# Fitting an antibody to a helical site on a Nocardia recombinase

How can one binder suit a surface where greasy side chains and bare glycine backbone sit beside histidines and positive charges? That is the problem posed by this largely helical site on a resolvase/invertase-type recombinase catalytic domain-containing protein from Nocardia.

The target sequence is: MTSVQPLAYGYLRSDLLRDRDPNSVEQRLRTAAATLGYALGTIFYEPLPDSGTLPPAFVELVHECRRTEAHTVLTLHGHLSGMSVCCKVLEAILGGHTGATIQEIEPDE

The starting antibody Fv is: VH: QITLKESGPTLVKPTQTLTLTCTFSGFKLDDSVIIFSWIRQPPGKALEWLASIYGSDDKYYNPSLKSRLTVTKDTSKNQVVLTMTNMDPVDTATYYCARIYRSEYKYWGQGTLVTVSS VL: DIQMTQSPSSLSTSVGDRVTITCRASQDRIGFWAWYQQKPGKAPKLLIYDDPKLQSGVASRFSGSGSGTDFTFTISSLQPEDVATYFCQQDDLVKLTFGQGTKLEIK

Here is the predicted structure of the unmutated complex.
Amino acid sequence: MTSVQPLAYGYLRSDLLRDRDPNSVEQRLRTAAATLGYALGTIFYEPLPDSGTLPPAFVELVHECRRTEAHTVLTLHGHLSGMSVCCKVLEAILGGHTGATIQEIEPDE
Amino acid sequence: QITLKESGPTLVKPTQTLTLTCTFSGFKLDDSVIIFSWIRQPPGKALEWLASIYGSDDKYYNPSLKSRLTVTKDTSKNQVVLTMTNMDPVDTATYYCARIYRSEYKYWGQGTLVTVSS
Amino acid sequence: DIQMTQSPSSLSTSVGDRVTITCRASQDRIGFWAWYQQKPGKAPKLLIYDDPKLQSGVASRFSGSGSGTDFTFTISSLQPEDVATYFCQQDDLVKLTFGQGTKLEIK
Repeated sequence: MTSVQPLAYGYLRSDLLRDRDPNSVEQRLRTAAATLGYALGTIFYEPLPDSGTLPPAFVELVHECRRTEAHTVLTLHGHLSGMSVCCKVLEAILGGHTGATIQEIEPDE
Repeated sequence: QITLKESGPTLVKPTQTLTLTCTFSGFKLDDSVIIFSWIRQPPGKALEWLASIYGSDDKYYNPSLKSRLTVTKDTSKNQVVLTMTNMDPVDTATYYCARIYRSEYKYWGQGTLVTVSS
Repeated sequence: DIQMTQSPSSLSTSVGDRVTITCRASQDRIGFWAWYQQKPGKAPKLLIYDDPKLQSGVASRFSGSGSGTDFTFTISSLQPEDVATYFCQQDDLVKLTFGQGTKLEIK
């Protein structure tokens, strides 16, 4: 039987990528997804959100995960932190509405 | 088979604290995909959301009632508990526990009428 | 917070007629929306969710659609067992908001 790799999405803070090659970051996520057995779909890039609101790219990520029934979101260390809504709440919202979990890819080193 | 059942007092005096328990079976509450909600409906009026608790133990409350509400869970007993302080006759309603958000399992308990009167 | 305005508040029509109920949200959708049926003395029953998907076991005469802030629920051909109150629900991924309901009766 042929296996079909399940879909995963990416989530990255744009402001944390200022000094990075976008293609290199995307390739790191794609490689990590493949290692974990996923096909990487859209990477949702978050602009720095205003205080007191859900991050807009995160909201779009929730909708896409619900629509496609994807179970995994990949991100880099620190990319869910430092926003007005704490990362624990964001993880709970994603999990509760979609069943998806967030996996943080460690930096090389 | 998934079931949900509300239990607690049906008559409460003004100023007292209401404690309602929802007992469930057929799913695990510590599964992150589970959102459990308390909703009330005064006789002849619209449904009003009170609180939700996620399997992750994260909790959310109706802002207009937040100071009066506490929701907790006990995974060993398959229970979710709502506490509402300082009851008033306007709080007379049928109280429901529900799993109404996940597309595969949209279940409501039968509801319990709570009357607040002297 | 999202405010939901549902219309009409009541509707009386004949078996076989097409029924249309609308909800208007005070702002664009952040989360998800749904439609419920509630009969007297009973808990609400989910009919329509997400990209107007029918809940399992729900008759195909029920449908929903939405654009921006306007959401529509339709019964293509009213049946006697459809006498109930219908209401919309939407959330902002955390808070739930319900429409005030539409009481549907048969003439």

All structures and changes in binding here are computed predictions, unconfirmed by experiment. Antibody residues are marked VH or VL and numbered sequentially along each chain; unmarked residues belong to the target. Each step is compared with the parent sequence, the best design so far.

## 1. VH Y60F

Does VH Y60F improve binding, or is it a liability? It is predicted to improve binding, and it joins the parent sequence.

This CDR-H2 ring rests against target V89 both before and after, so the contacts alone do not explain the gain. The substitution removes only a hydroxyl, which may be awkward to accommodate beside an apolar patch.

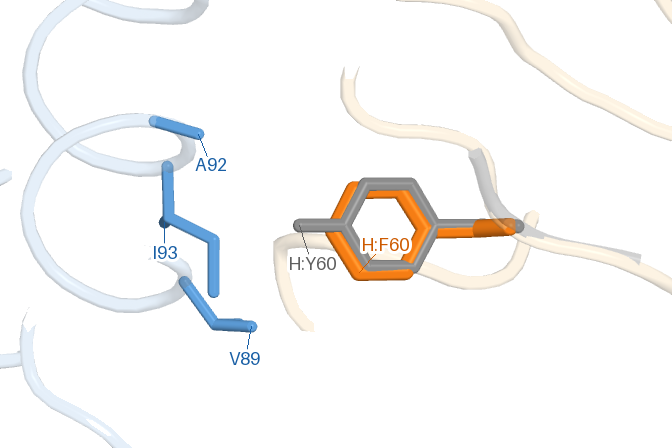
VH Y60F beside target V89, A92 and I93, with the old side chain gray, the new one orange and target residues blue. Throughout, dashed lines are the polar contacts of just the one model drawn; the text counts only contacts that most of the models share.

## 2. VH S32R, D58V and R102K with VL I30K

Are VH S32R, VH D58V, VH R102K and VL I30K together enhancing, neutral or detrimental? The predicted effect is enhancing, and all four carry forward.

In CDR-H1, VH R32 gains a backbone-to-backbone hydrogen bond with G96 and lies against T101, where serine had no steady partner. VH V58 adds V89 to its A92 contact, plausibly suiting these apolar neighbours better than aspartate. VH K102 stays peripheral, while VL K30 gives up V59 but keeps a backbone hydrogen bond to H63. No single substitution can claim the credit.

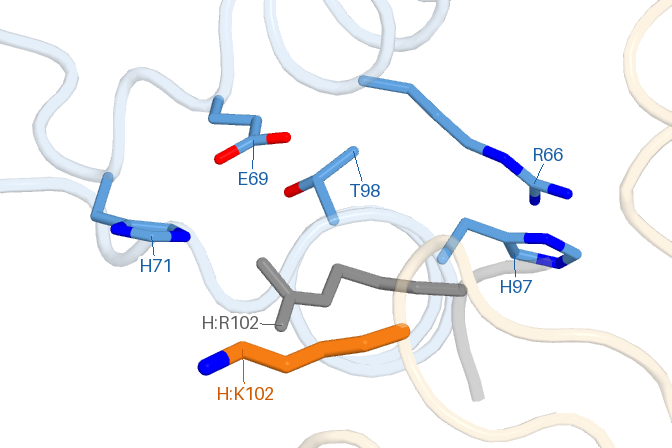
VH R102K with target R66, E69, H71, H97 and T98.

## 3. VH I35V

What does VH I35V do to recognition of the target? Predicted recognition looks essentially the same, so the parent sequence stands.

The CDR-H1 isoleucine touches G96 and H97. Valine, one carbon smaller, reaches only G96, while VH V58 picks up K88. A little trimming here seems tolerable.

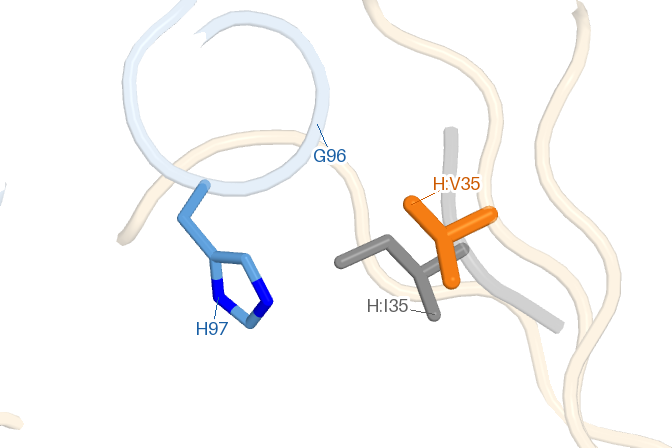
VH I35V beside target G96 and H97.

## 4. VH F60Y with VL F32Q, D50Q and V94W

Is there any reason to worry about combining VH F60Y, VL F32Q, VL D50Q and VL V94W? Yes, binding is predicted to become far worse, and the set is dropped.

Neutral VL Q50 cannot maintain the CDR-L2 salt bridge with R66, and VH Y60 loses the phenylalanine's contacts with V89 and I93. VL Q32 hydrogen-bonds to H63 but leaves V62. The bulky VL W94 spreads from L54 onto T53, V85, V89 and I93, yet this wider coverage does not rescue the combination.

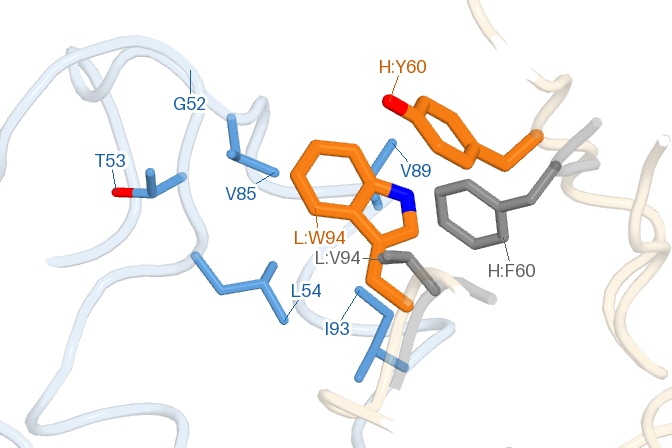
VL V94W and VH F60Y with target T53, L54, V85, V89 and I93.

## 5. VH R32A and V33T with VL L93E

Do VH R32A, VH V33T and VL L93E improve binding, or are they a liability? They are a predicted liability and are not kept.

VL L93 in CDR-L3 nestles among L54, V59, V62, I93 and H97. Glutamate gains a hydrogen bond to H63 but abandons the first three, probably because a charge fits poorly among hydrocarbon side chains. VH A32 also loses the G96 bond and T101 contact, and VH T33 only grazes G99, so the blame may be shared.

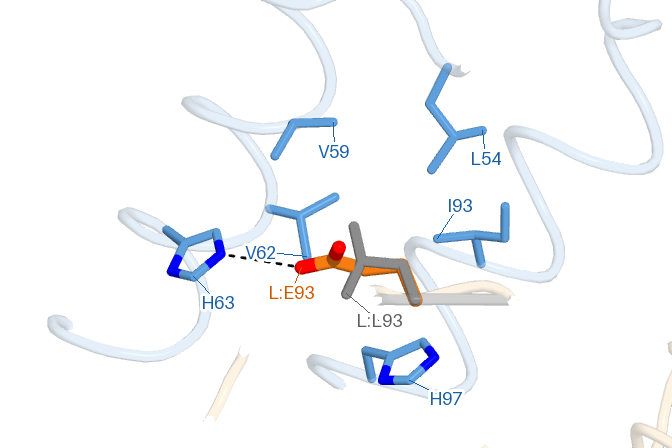
VL L93E among target L54, V59, V62, H63, I93 and H97.

## 6. VH V33Q and F60W with VL F32H and D91Q

How would you classify VH V33Q, VH F60W, VL F32H and VL D91Q: enhancing, neutral or detrimental? They are strongly detrimental to predicted affinity, and the parent sequence stays.

In CDR-L1, the smaller, more polar VL H32 retains H63 but loses V62 and R66. VH Q33 leaves G99, VL Q91 loses a faint touch on H97, and the unchanged VH R32 gives up its G96 bond and T101 contact. VH W60 adds A92, but the disruption across both chains appears to outweigh such gains.

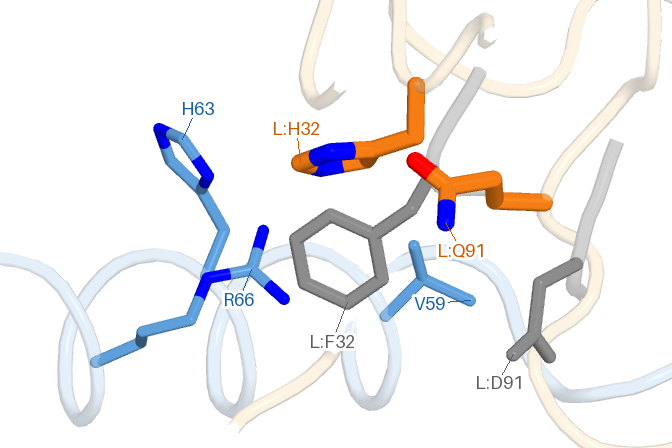
VL F32H and VL D91Q with target V59, H63 and R66, the old binder overlaid on the new pose.

## 7. VH R32I with VL G31D and D50S

How well does the antibody recognise its target with VH R32I, VL G31D and VL D50S? Recognition is predicted to suffer, so none is retained.

VL D31 settles against H63, which glycine only brushed. However, VH I32 loses the G96 bond and T101 contact, and short, uncharged VL S50 loses the R66 salt bridge. Either loss could contribute.

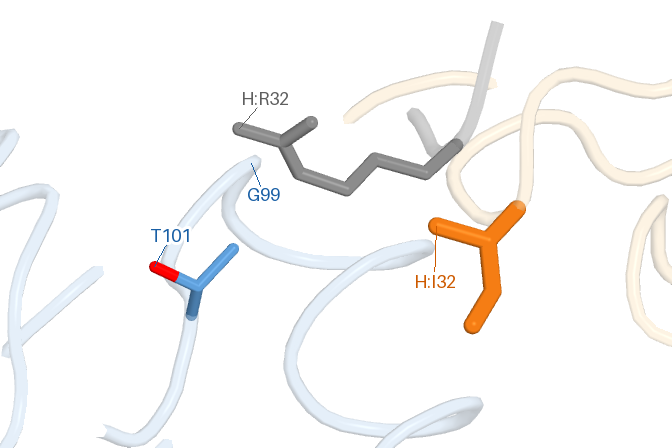
VH R32I near target G99 and T101.

## 8. VH S56F with VL G31H and F32W

Should VH S56F, VL G31H and VL F32W give us pause? Yes, modelled binding worsens, and the parent sequence is unchanged.

VH F56 covers K88, E91 and A92, where serine hardly reached the target, while VL H31 finds no steady partner. VL W32 keeps H63 but trades V62 and R66 for V59 and E60. The backbone hydrogen bonds of VH R32 and VL K30 disappear, suggesting that the larger rings shift the whole fit.

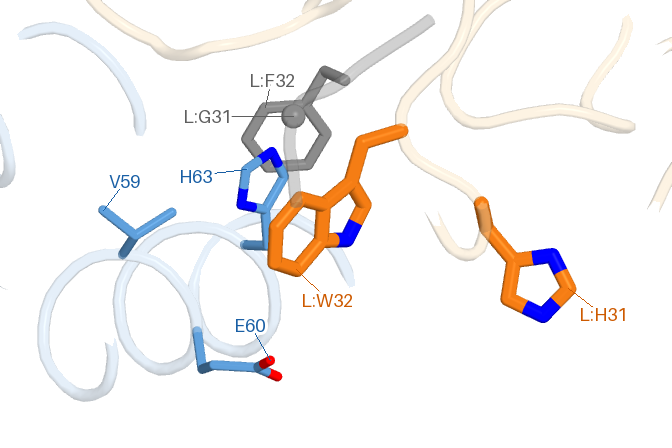
VL F32W and VL G31H with target V59, E60 and H63, the old binder overlaid on the new pose.

## 9. VL F32Y

Does VL F32Y help binding or hinder it? Neither; it is predicted to be neutral, and phenylalanine stays.

Tyrosine keeps a ring against H63 and R66 and adds a hydrogen bond to H63, but loses V62. The new bond may simply offset the lost packing and the cost of taking a hydroxyl out of water.

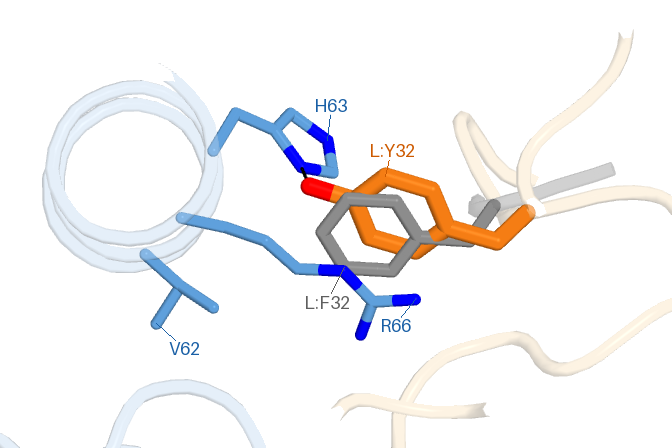
VL F32Y beside target V62, H63 and R66.

## 10. VH V33A, F36V and S103G

Is the effect of VH V33A, VH F36V and VH S103G enhancing, neutral or detrimental? It is computed to be enhancing, and all three enter the parent sequence.

Direct contacts explain little. VH A33 only skims G95, G96 and G99, whereas valine rested on G99. VH position 36 has no steady contact either way, and VH G103 in CDR-H3 just brushes R66. VH R32 does gain G95, so smaller side chains may let the loops settle differently.

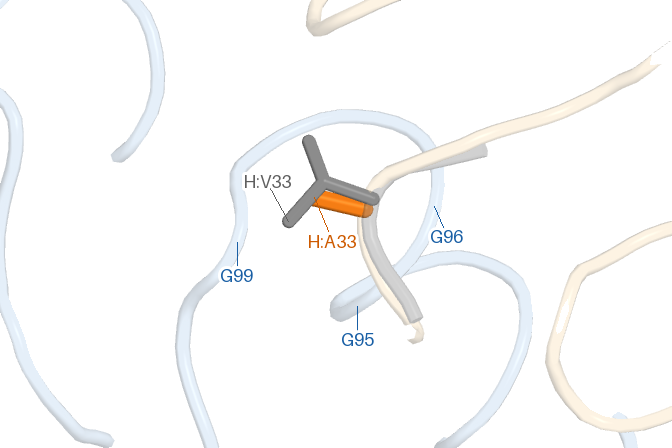
VH V33A near target G95, G96 and G99.

## 11. VH R32P, F60L and K106D with VL D51A

What happens to recognition with VH R32P, VH F60L, VH K106D and VL D51A? It is expected to stay about the same, and the set is not adopted.

VH P32 keeps the backbone bond with G96 but sheds arginine's other contacts, and VH L60 leaves V89 and I93. The other two positions have no steady contact before or after. New backbone bonds from VH K102 and VH G103 to G96 may compensate.

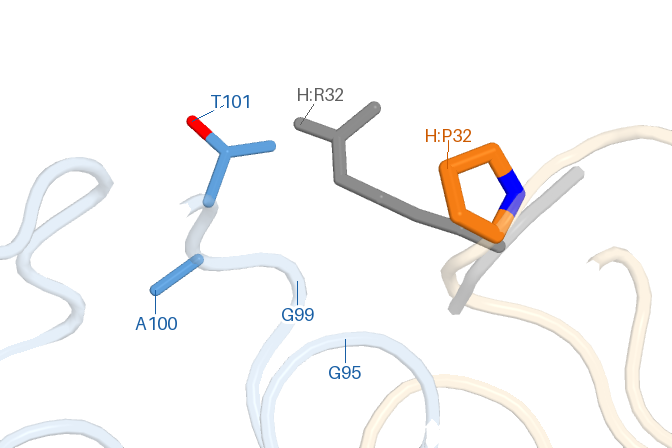
VH R32P with target G95, G99, A100 and T101.

## 12. VH V58L

Need we be concerned about VH V58L? No, it seems to leave predicted binding alone, and valine remains.

The longer leucine touches V89 as well as A92, but VH F60 loses V89. The contact apparently passes between neighbours with no net benefit.

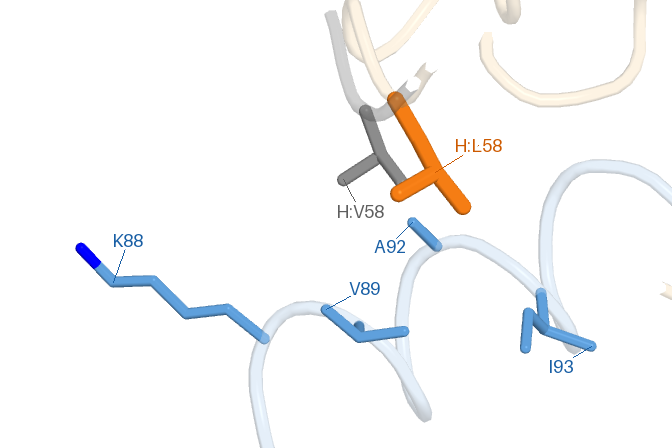
VH V58L beside target K88, V89, A92 and I93.

## 13. VH R32P and F60H with VL V94Q

Are VH R32P, VH F60H and VL V94Q an improvement or a liability? Neither, by prediction, so the parent sequence holds.

Proline again preserves the G96 backbone bond, which evidently does not require arginine. VH H60 keeps I93 while VH V58 takes over V89, and VL Q94 still meets L54. Preserving this coverage may be why the more polar residues are tolerated.

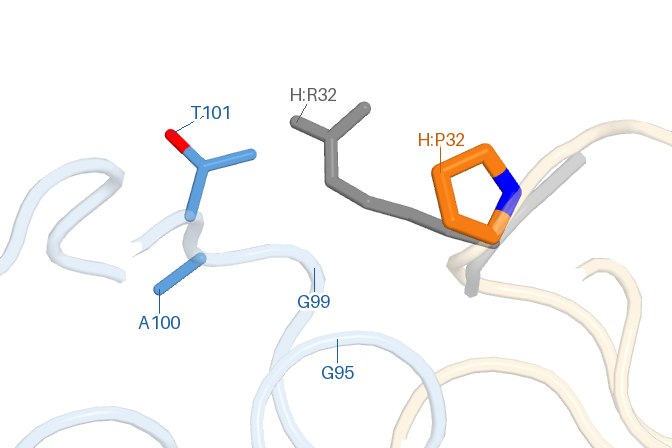
VH R32P near target G95, G99, A100 and T101.

## 14. VH I35S and V58F with VL L93H

Would you call VH I35S, VH V58F and VL L93H enhancing, neutral or detrimental? Their modelled effect is neutral, and they are not carried forward.

VH S35 loses G96 and H97, VL H93 keeps only L54 and V59, and VH R32 loses its G96 bond. In return, VH F58 adds V89, VH K102 hydrogen-bonds to the T98 backbone, and VL K30 reaches V59. These gains may compensate, though the contacts do not fully explain so mild a result.

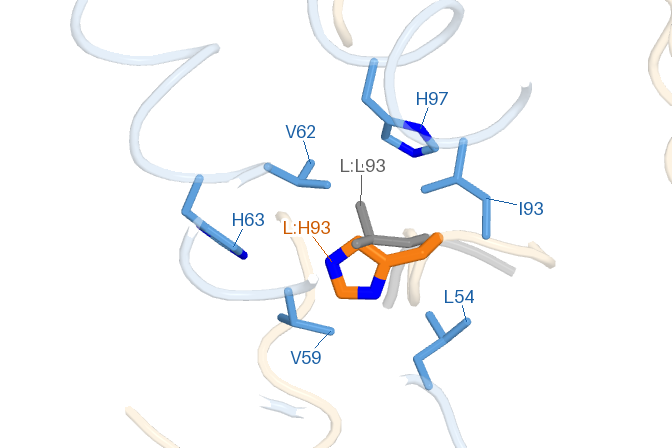
VL L93H among target L54, V59, V62, H63, I93 and H97.

## 15. VL D91L

How does VL D91L affect recognition? Predicted recognition suffers, so aspartate stays.

Leucine presses against H97, which the CDR-L3 aspartate only grazed. Meanwhile VH Y54 loses its packing with H97, VH R32 loses G95, and VL V94 loses L54. The new contact appears to unsettle existing ones.

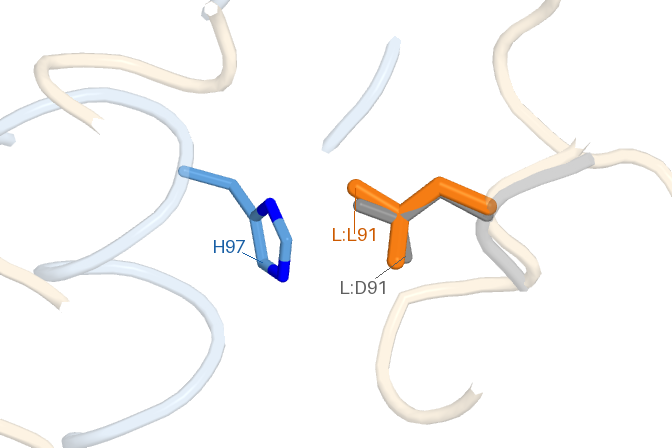
VL D91L beside target H97.

## The resulting design

The best design comes from step 10. It carries VH S32R, V33A, F36V, D58V, Y60F, R102K and S103G, plus VL I30K, and is predicted to bind far better than the start, with a confidently modelled interface.

Its sequence is: VH: QITLKESGPTLVKPTQTLTLTCTFSGFKLDDRAIIVSWIRQPPGKALEWLASIYGSDVKFYNPSLKSRLTVTKDTSKNQVVLTMTNMDPVDTATYYCARIYKGEYKYWGQGTLVTVSS VL: DIQMTQSPSSLSTSVGDRVTITCRASQDRKGFWAWYQQKPGKAPKLLIYDDPKLQSGVASRFSGSGSGTDFTFTISSLQPEDVATYFCQQDDLVKLTFGQGTKLEIK

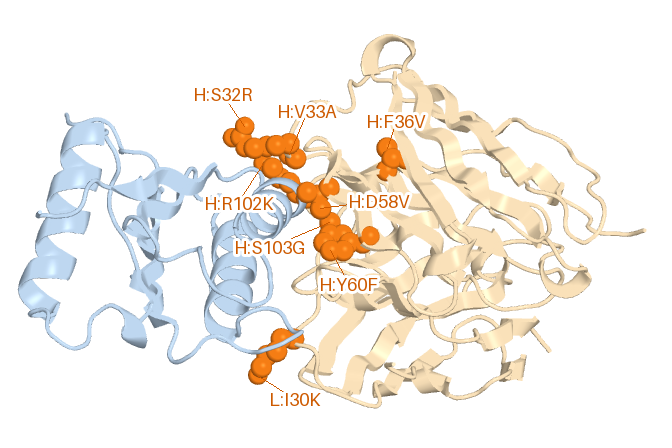
The final complex, with the target pale blue, the binder pale orange and side chains that differ from the start as orange spheres.

## What this target wants

The predictions favor moderately sized apolar side chains on the greasy patches: VH V58 and VH F60 against V89, A92 and I93, VL L93 among L54, V59 and V62, and VL V94 on L54. Only VH Y60F is an isolated gain, and some combinations tolerate histidine or glutamine in these areas.

Around G96 and H97, they favor packing from VH I35 and VH Y54, and a backbone hydrogen bond from VH position 32, which arginine or proline supports. Near H63 and R66, they favor phenylalanine or tyrosine at VL position 32 and the negative charge of VL D50.

They argue against leucine at VL position 91 and, less certainly because the substitutions come in groups, against glutamate at VL position 93 or removing the R66 salt bridge. Added bulk brings no predicted gain when its new contacts displace established ones.